# Fitting a nanobody to a DUF4387 protein

The target was a DUF4387 domain-containing protein from Actinomycetes: MPEANTRTIGDVASLVRAKNAGPFWLTLEVFFPDSASYRAVQESGVITGTSVAELYNTPEAGVQIFNLDALHVIKISFPRPTTQGAFADRDMHSGQQSTPLAQLPLPR

The starting binder was a nanobody: QWQLVESGGGLVQAGGSLRLSCTASGFTVEDYLMAWYRQTAGNEREWVAFITEDDIIDYAKSVKGRFTISRDNAKNTVYLQMNSLKPEDTAVYYCATIEDDPPLLSVSAYWGQGTPVTVSS

Modelled complex:
Amino acid sequence: MPEANTRTIGDVASLVRAKNAGPFWLTLEVFFPDSASYRAVQESGVITGTSVAELYNTPEAGVQIFNLDALHVIKISFPRPTTQGAFADRDMHSGQQSTPLAQLPLPR
Amino acid sequence: QWQLVESGGGLVQAGGSLRLSCTASGFTVEDYLMAWYRQTAGNEREWVAFITEDDIIDYAKSVKGRFTISRDNAKNTVYLQMNSLKPEDTAVYYCATIEDDPPLLSVSAYWGQGTPVTVSS
């Protein structure tokens, strides 16, 4: 059966948000409502240093991922992109910068 | 040092109500996401509700419409008003938050000691 709509991280998370980490870093948080949804996303491999670096146009070496298992939370920190690109748009508020992650498709 | 202290748990009949409190010290609850979790014996903690520093609120499906999270900044306290309680709501209830410092150097979860709630049939 073809998927009419691809499931995304935002579809399974209870919250996806962004916070500034000083002037040069961005932090993303993904909250899951239960351990099953948390583990499904964590084990799917969609959130990696590589995928975050591509999505946010940031160096992979600067991406840190923290898995808070007891809370069912994944936290991600990376350097803000320095120039060009849609995600580096200086008009985005930090709260709205989580949208690319929230829209990241989950594997079938 | 950050501390969270839950109170207000107890024994209540099905259909009854309880209000849980979570009082913080060492930080201001207004500045951080605050959440309630609950745990039954032999199981992992399950998320119940959160309130963000920007007043975004959400609830687990099993409690939506029955539970209300709120914050009193003057008392540095978060509340969970639990109405229409069911035996399935029997658990130890914990409040929690996450500390991080900009730039993100470490991430720590903080929990209270928990307050037990028993809902009898």
């Amino acid at each position: 059966m073809p998927e009419a709509n691809t499931r995304t991280i935002g579809d399974v998370a209870s919250l996806v948000r962004a916070k500034n980490a000083g002037p040069f870093w961005l932090t993303l948080e993904v909250f899951f409502p239960d351990s099953a949804s948390y583990r499904a996303v964590q084990e799917s491999g969609v959130i990696t240093g590589t995928s975050v670096a591509e999505l946010y146009n940031t160096p992979e070496a600067g991406v840190q991922i923290f898995n808070l298992d007891a809370l069912h939370v994944i936290k991600i920190s990376f350097p803000r992109p320095t120039t060009q690109g849609a995600f580096a748009d200086r008009d985005m508020h930090s709260g709205q910068q989580s949208t690319p992650l929230a829209q990241l498709p989950l594997p079938r | 040092q950050w501390q969270l202290v839950e109170s207000g748990g107890g024994l209540v009949q099905a259909g009854g109500s309880l209000r849980l409190s979570c009082t913080a010290s060492g930080f201001t609850v207004e500045d951080y996401l605050m959440a309630w979790y609950r745990q039954t014996a032999g199981n992992e903690r399950e998320w119940v509700a959160f309130i963000t520093e920007d007043d975004i609120i959400d609830y687990a499906k099993s409690v939506k419409g029955r539970f209300t999270i709120s914050r009193d900044n003057a008392k540095n306290t978060v509340y969970l008003q639990m109405n229409s309680l069911k035996p399935e709501d029997t658990a130890v209830y914990y409040c929690a938050t996450i500390e991080d410092d900009p730039p993100l150097l470490s991430v720590s979860a903080y929990w209270g000691q928990g307050t037990p709630v028993t809902v009898s049939s």

The site spanned target strands bearing basic residues (Arg17, Lys19, Lys75) and hydrophobic ones (Leu15, Trp25, Phe31, Phe66, Leu68, Val73), with Leu71 on an adjoining helix. The nanobody met it with its framework and its binding loops, CDR1 to CDR3.

Numbering is sequential along each chain, not by an antibody scheme, and residues are the binder's unless assigned to the target. The structures and binding effects described, however plausible, were computed rather than measured. Each variant was built on the best design so far, called the reference.

## The basic residues and the CDR3 tip

Carrying serine in place of Asp100 and arginine in place of Leu104, both in CDR3, the nanobody was predicted to bind more weakly than the starting design. Salt bridges to target Lys19 and Lys75 gave way to a hydrogen bond with that same Lys19. Leucine had rested on target Phe66 and Ser77, whereas arginine lay against target Trp25. Either loss could have mattered.

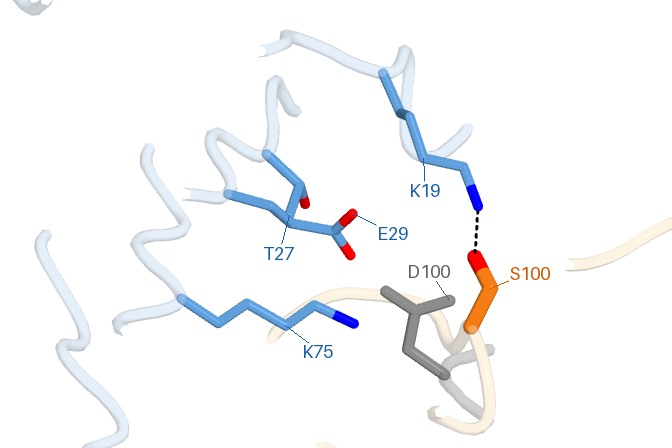
Serine (orange) in place of Asp100 (gray), with target Lys19, Thr27, Glu29 and Lys75 in blue. Only one of the repeated predictions is pictured each time, with dashes for its possible hydrogen bonds; the text follows the consensus of the predictions, so the two can differ.

Modelled binding with aspartate in place of Glu53, in CDR2, was stronger. The shorter acid kept the salt bridge to target Arg17, which now also paired with binder Asp54 and touched binder Thr52. Phe50 gained contact with target Phe31. Removing a methylene may have let the loop settle closer around the arginine. This variant became the reference.

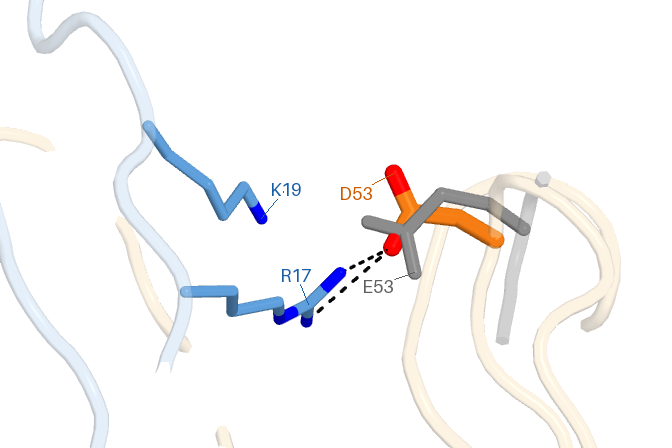
Aspartate in place of Glu53, beside target Arg17 and Lys19.

Glycine in place of Leu104 was predicted to reduce affinity relative to the new reference. Here leucine had only grazed target Gln64 and Phe66, and glycine made a backbone hydrogen bond to that glutamine. In CDR2, however, Phe50 left target Phe31 and Ile56 left target Leu15. A more flexible CDR3 may have altered how the whole binder sat.

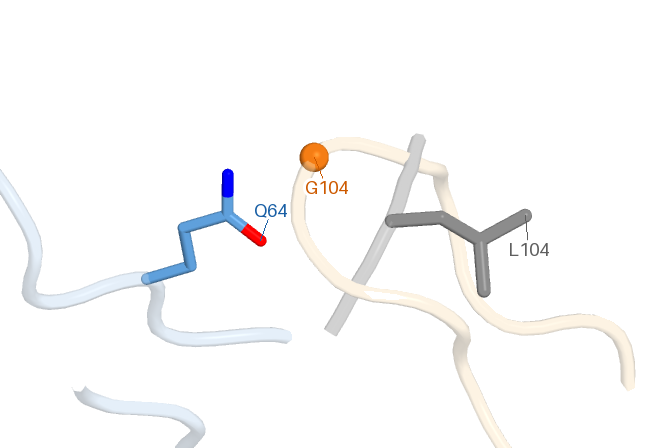
Glycine in place of Leu104, near target Gln64.

Carrying methionine in place of Ile98, asparagine in place of Asp101, glutamate in place of Pro103 and threonine in place of Ser106, the binder was expected to bind much like the reference, which was retained. Methionine kept isoleucine's hydrophobic contacts with target Leu68, Leu71 and Val73 but not Phe31. Position 103 lost target Trp25, while 101 and 106 remained peripheral. New contacts, Trp47 with target Phe31 and Leu105 with target Gln64, may have compensated.

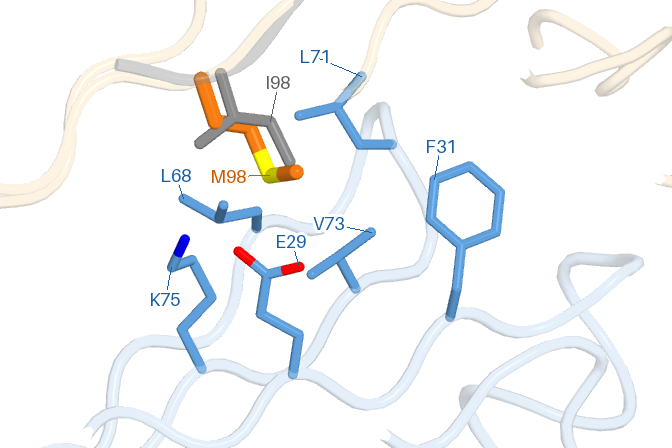
Methionine in place of Ile98, among target Phe31, Leu68, Leu71 and Val73.

Predicted binding with leucine in place of Asp54 and methionine in place of Pro103 was far weaker. Methionine lay on target Trp25 as proline had, but leucine offered nothing to replace the salt bridge with target Arg17. Although Leu33 reached that arginine, Phe50 lost target Phe31 and Ile56 lost target Leu15. The missing acid seemed the likelier cause, though it was not tested alone.

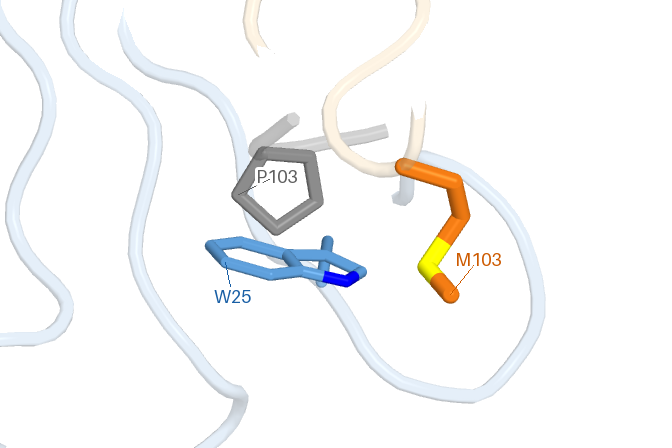
Methionine in place of Pro103 beside target Trp25, with the old binder laid onto the new pose.

## The hydrophobic strands and CDR2

Asparagine in place of Leu105 and alanine in place of Val107, both in CDR3, were together predicted to enhance affinity. Leucine had merely brushed target Phe66, whereas asparagine settled against target Gln64. Alanine kept target Phe66 but gave up valine's contacts with target Leu68 and Lys75. Ile98 now reached that lysine, Pro102 gained target Trp25 and a backbone hydrogen bond to target Gln64, and Asp100 escaped the like charge of target Glu29. The pair apparently reseated the loop, and both swaps entered the reference.

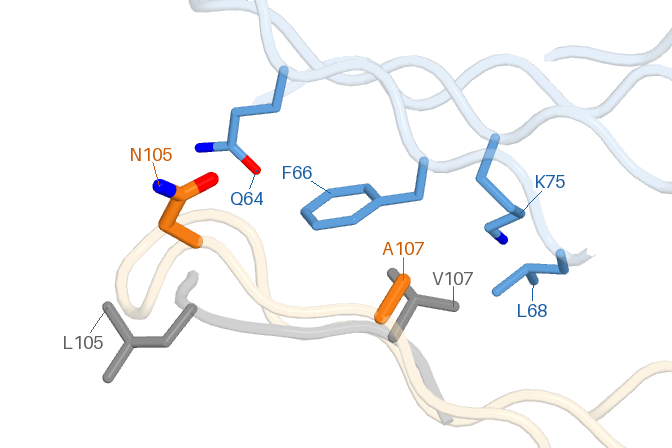
Alanine in place of Val107 and asparagine in place of Leu105, with target Gln64, Phe66, Leu68 and Lys75.

Carrying glutamine in place of Phe50 and tryptophan in place of Asp53, the nanobody was predicted to be a far weaker binder. Phe50 had covered target Leu15 and Phe31, and Asp53 had paired with target Arg17 and Lys19. The swaps removed both a hydrophobic ring and a complementary charge from these spots, but the complex could not be modelled reliably, leaving the new contacts unknown.

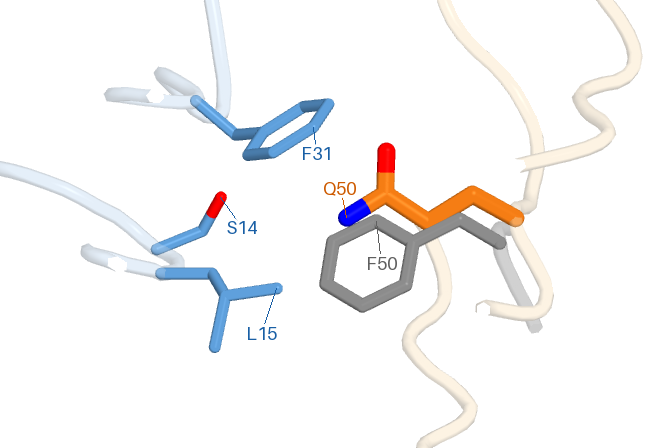
Glutamine in place of Phe50, with target Ser14, Leu15 and Phe31.

Computed binding with tyrosine in place of both Asp54 and Ile98 was much weaker. Position 54 traded its salt bridge to target Arg17 for contact with target His93. Tyr98 kept target Leu68 and Leu71 and hydrogen-bonded to target Glu29, but lost target Val73 and Lys75. Asp100 switched from target Lys75 to Lys19, again approaching target Glu29. The bulky rings may have disturbed charge pairing in both loops.

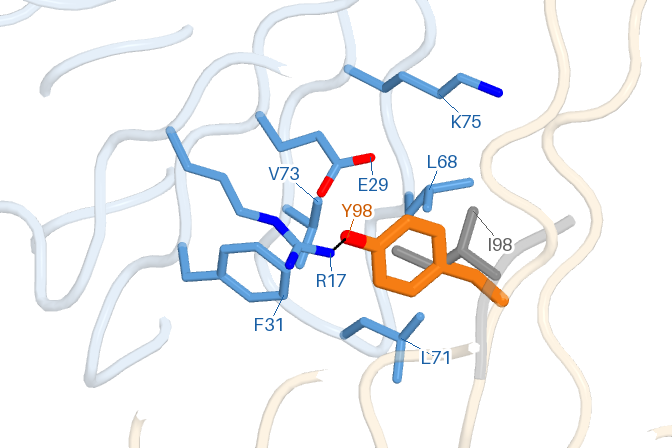
Tyrosine in place of Ile98, among target Glu29, Leu68, Leu71, Val73 and Lys75.

Valine in place of Ala109, late in CDR3, was predicted to leave affinity about the same. The larger side chain added target Leu68 to alanine's contact with target Leu71, while Ile98 lost target Val73. One hydrophobic contact seemingly offset the other, and the reference stood.

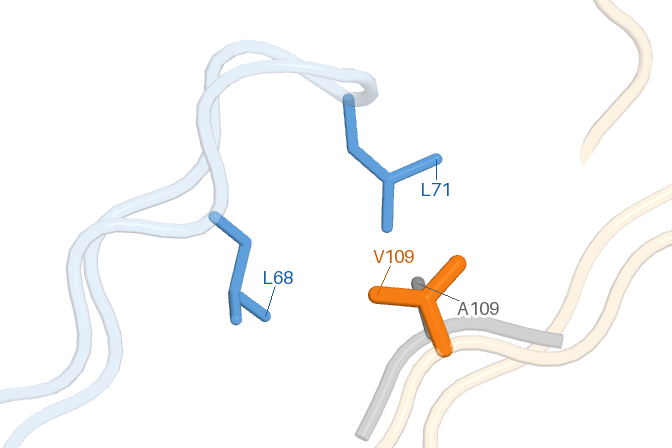
Valine in place of Ala109, beside target Leu68 and Leu71.

Carrying isoleucine in place of Phe50, serine in place of Asp53, tyrosine in place of Asp58 and asparagine in place of Asp100, the binder was expected to bind far more weakly. Isoleucine kept target Phe31 but lost Leu15, which tyrosine now touched, and Trp47 left target Pro33. Serine made no lasting contact, and asparagine replaced the salt bridge to target Lys75 with a hydrogen bond. Removing so much negative charge opposite a basic surface was probably costly.

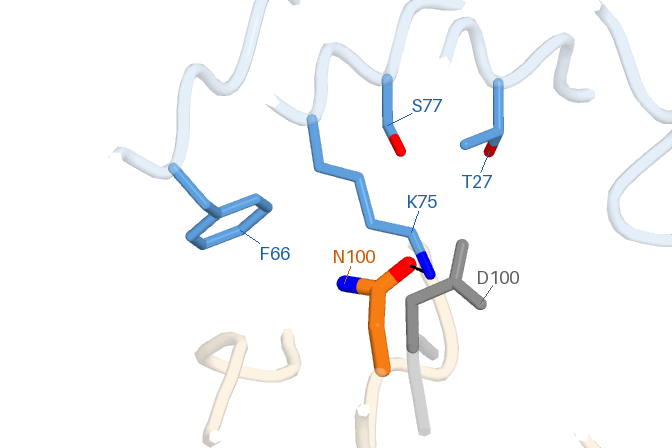
Asparagine in place of Asp100, with target Thr27, Phe66, Lys75 and Ser77.

## CDR3 and its neighbouring loops

Predicted binding with glutamine in place of Asp100 and threonine in place of Pro102 was far weaker. Glutamine lost target Lys75 and only skimmed target Lys19. Threonine kept neither proline's packing against target Ala21, Trp25 and Ser77 nor its backbone hydrogen bond to target Gln64. Thr52 and Asp54 also released target Arg17. Proline's rigid ring may have organised the loop, although the paired swaps left this unproven.

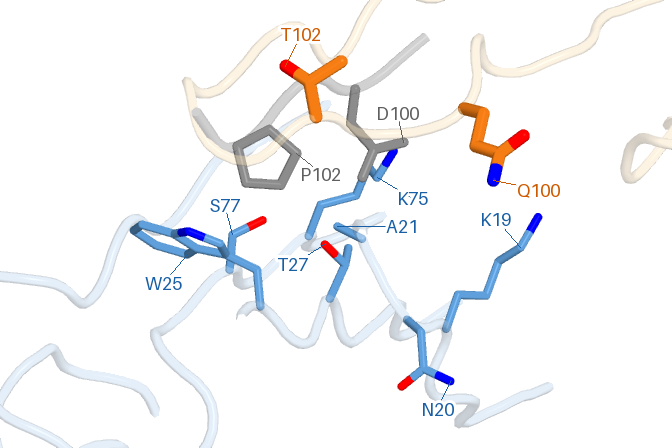
Threonine in place of Pro102 and glutamine in place of Asp100, with target Lys19, Ala21, Trp25, Lys75 and Ser77.

Leucine in place of Ala107 was predicted to reduce affinity sharply. It kept target Phe66 and added target Leu68, a local gain. Across the interface, however, Phe50 lost target Phe31, and Thr52 and Asp54 lost target Arg17. This single swap suggested that extra bulk in CDR3 could shift CDR2 away from its partners.

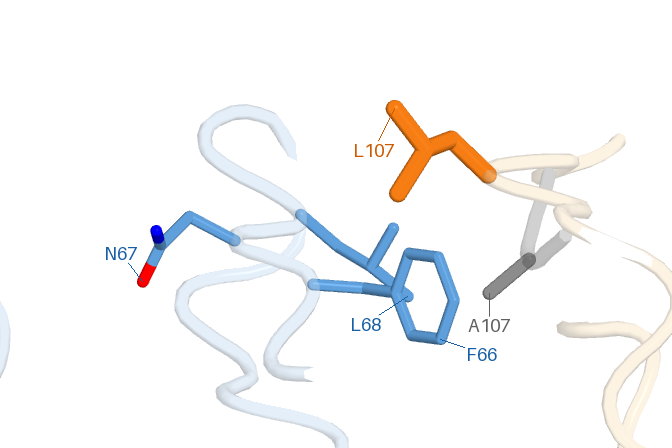
Leucine in place of Ala107, beside target Phe66, Asn67 and Leu68.

Carrying threonine in place of Ser106, the nanobody was predicted to bind about as well as the reference. Both side chains lay at the fringe of target Gln64 and Phe66, where an added methyl group presumably had little to act on. Serine was retained.

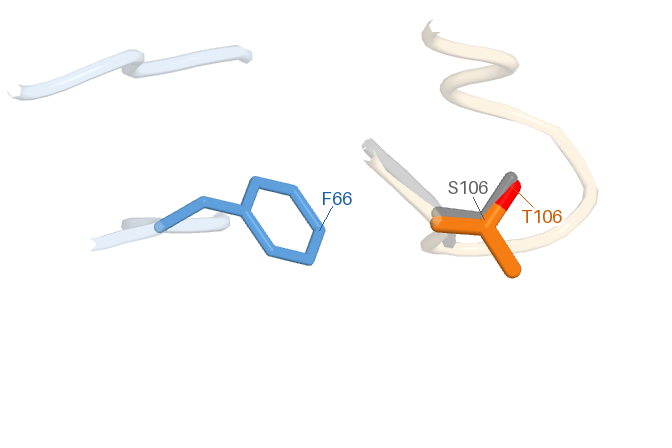
Threonine in place of Ser106, near target Phe66.

Modelled binding with methionine in place of Leu33, in CDR1, and threonine in place of Asp58, in CDR2, was weaker. Methionine touched target Phe31 as leucine had, threonine firmed up a marginal contact with target Ser14, and Ile98 lost target Val73. These small changes did not clearly explain the decline.

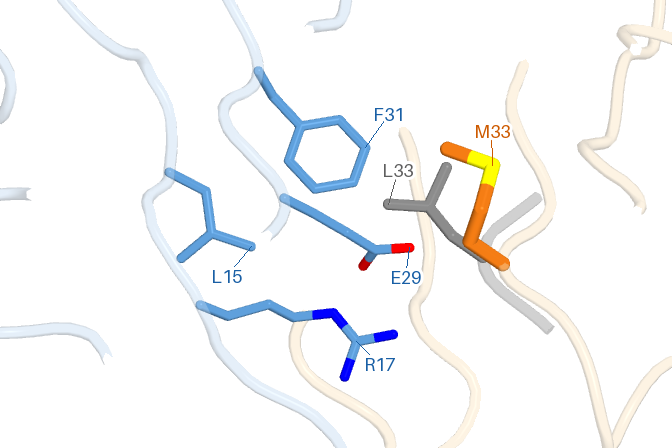
Methionine in place of Leu33, with target Leu15, Arg17, Glu29 and Phe31.

Alanine in place of Thr52, tyrosine in place of Asp58, valine in place of Ala107 and aspartate in place of Ala109 were together predicted to reduce affinity greatly. Tyrosine reached target Leu15, and valine regained target Leu68 and Lys75. But Ala52 scarcely met target Arg17, Asp54 lost its salt bridge there, and Asp100 again neared target Glu29. Asp109 also set a charge against hydrophobic target Leu71, probably another liability.

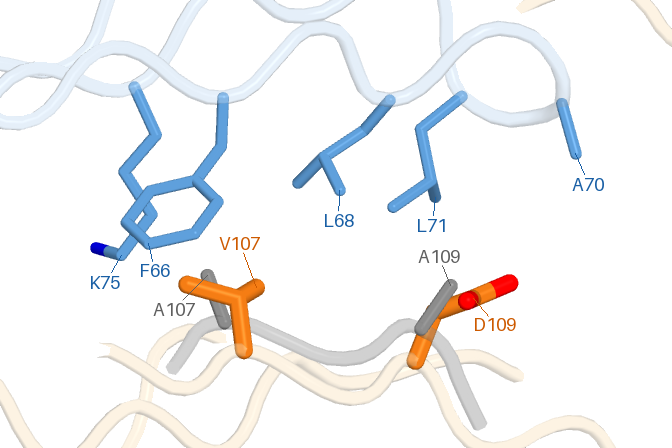
Valine in place of Ala107 and aspartate in place of Ala109, with target Phe66, Leu68, Leu71 and Lys75.

Carrying proline in place of Ile98 and leucine in place of Ala107, the nanobody was expected to be a much weaker binder. Proline touched target Phe31 and Leu71 and made a backbone hydrogen bond to target Lys75, but lost target Leu68 and Val73. Leucine, like alanine, met target Phe66. The same CDR2 contacts vanished as with Leu107 alone, again implicating bulk at that position.

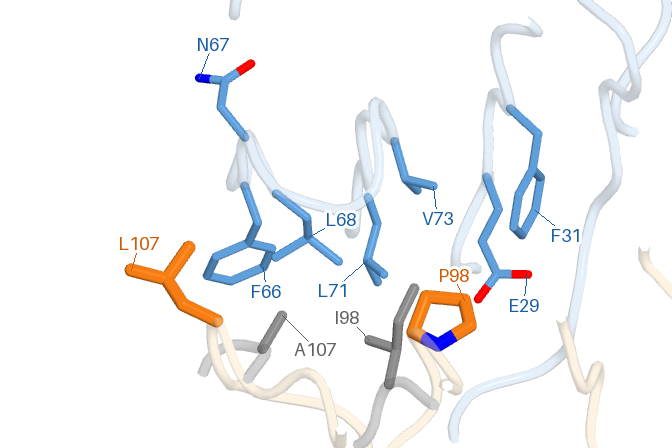
Proline in place of Ile98 and leucine in place of Ala107, with target Phe31, Phe66, Leu68, Leu71 and Val73.

## The charged patch and its borders

Computed binding with glutamate in place of Asp53, restoring the original residue, was weaker. Either acid paired with target Arg17 and Lys19, but with the longer one Thr52 and Asp54 lost the arginine, even as Leu33 gained it. Since the charge was unchanged, length appeared to decide whether the neighbouring residues could take part.

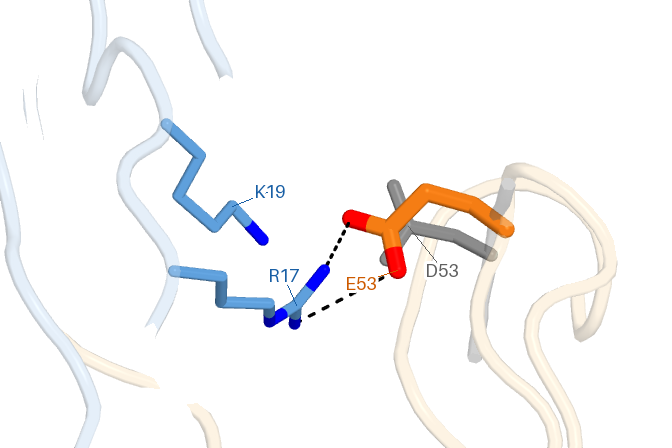
Glutamate in place of Asp53, beside target Arg17 and Lys19.

Methionine in place of Leu33, serine in place of Asp100, glutamate in place of Pro103 and valine in place of Ala109 were together predicted to enhance affinity. Methionine kept target Phe31, and serine stayed against target Lys75, with a hydrogen bond replacing the salt bridge. Glutamate preserved the packing on target Trp25 and added a hydrogen bond to it. Valine added target Leu68, while Ile98 lost target Val73. Each swap had appeared earlier in a variant that brought no gain, so the benefit probably depended on context, and none could be credited alone. All were carried forward.

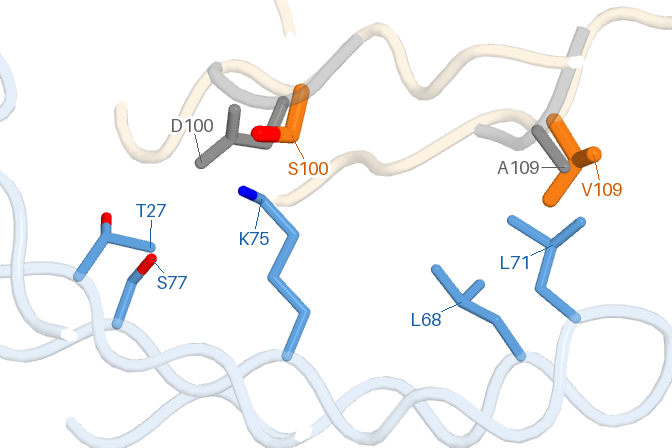
Serine in place of Asp100 and valine in place of Ala109, with target Thr27, Leu68, Leu71, Lys75 and Ser77.

## The whole interface

That variant was the best overall, with a confidently modelled interface and far stronger predicted binding than the start. It differed from the starting design at Met33, Asp53, Ser100, Glu103, Asn105, Ala107 and Val109.

Its sequence was: QWQLVESGGGLVQAGGSLRLSCTASGFTVEDYMMAWYRQTAGNEREWVAFITDDDIIDYAKSVKGRFTISRDNAKNTVYLQMNSLKPEDTAVYYCATIESDPELNSASVYWGQGTPVTVSS

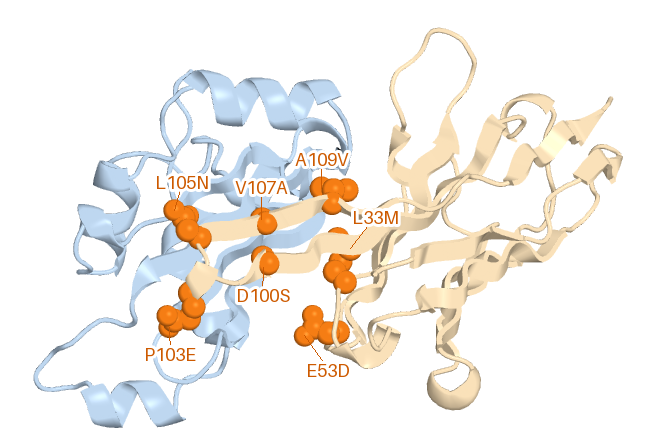
The final complex, with the target pale blue, the binder pale orange and the side chains that differ from the start as orange spheres.

The predictions favored a compact, acidic CDR2 facing target Arg17 and Lys19. Aspartate over glutamate at 53 was the clearest preference, tested alone in both directions. Keeping Thr52, Asp54 and the Phe50 ring over target Leu15 and Phe31 also appeared favorable, though these were changed only in combinations.

In CDR3, the predictions favored small alanine at 107 against target Phe66, accompanied by Asn105, and apparently proline at 102 against target Ala21 and Trp25. Target Leu68 and Leu71 accepted nonaromatic hydrophobic partners: isoleucine or methionine at 98, and alanine or valine at 109. Position 100 stayed in touch with target Lys75 in every reference but did not always need a charge. Framework Tyr37 and Trp111 on target Leu71, Trp47 on target Pro33 and Glu44 opposite target Arg39 completed the interface and were never varied.

The predictions disfavored leucine at 107, glycine at 104 and combinations that stripped the acid from 53 or 54. Above all, they counted against local gains in contact that came at the expense of CDR2's hold on target Arg17.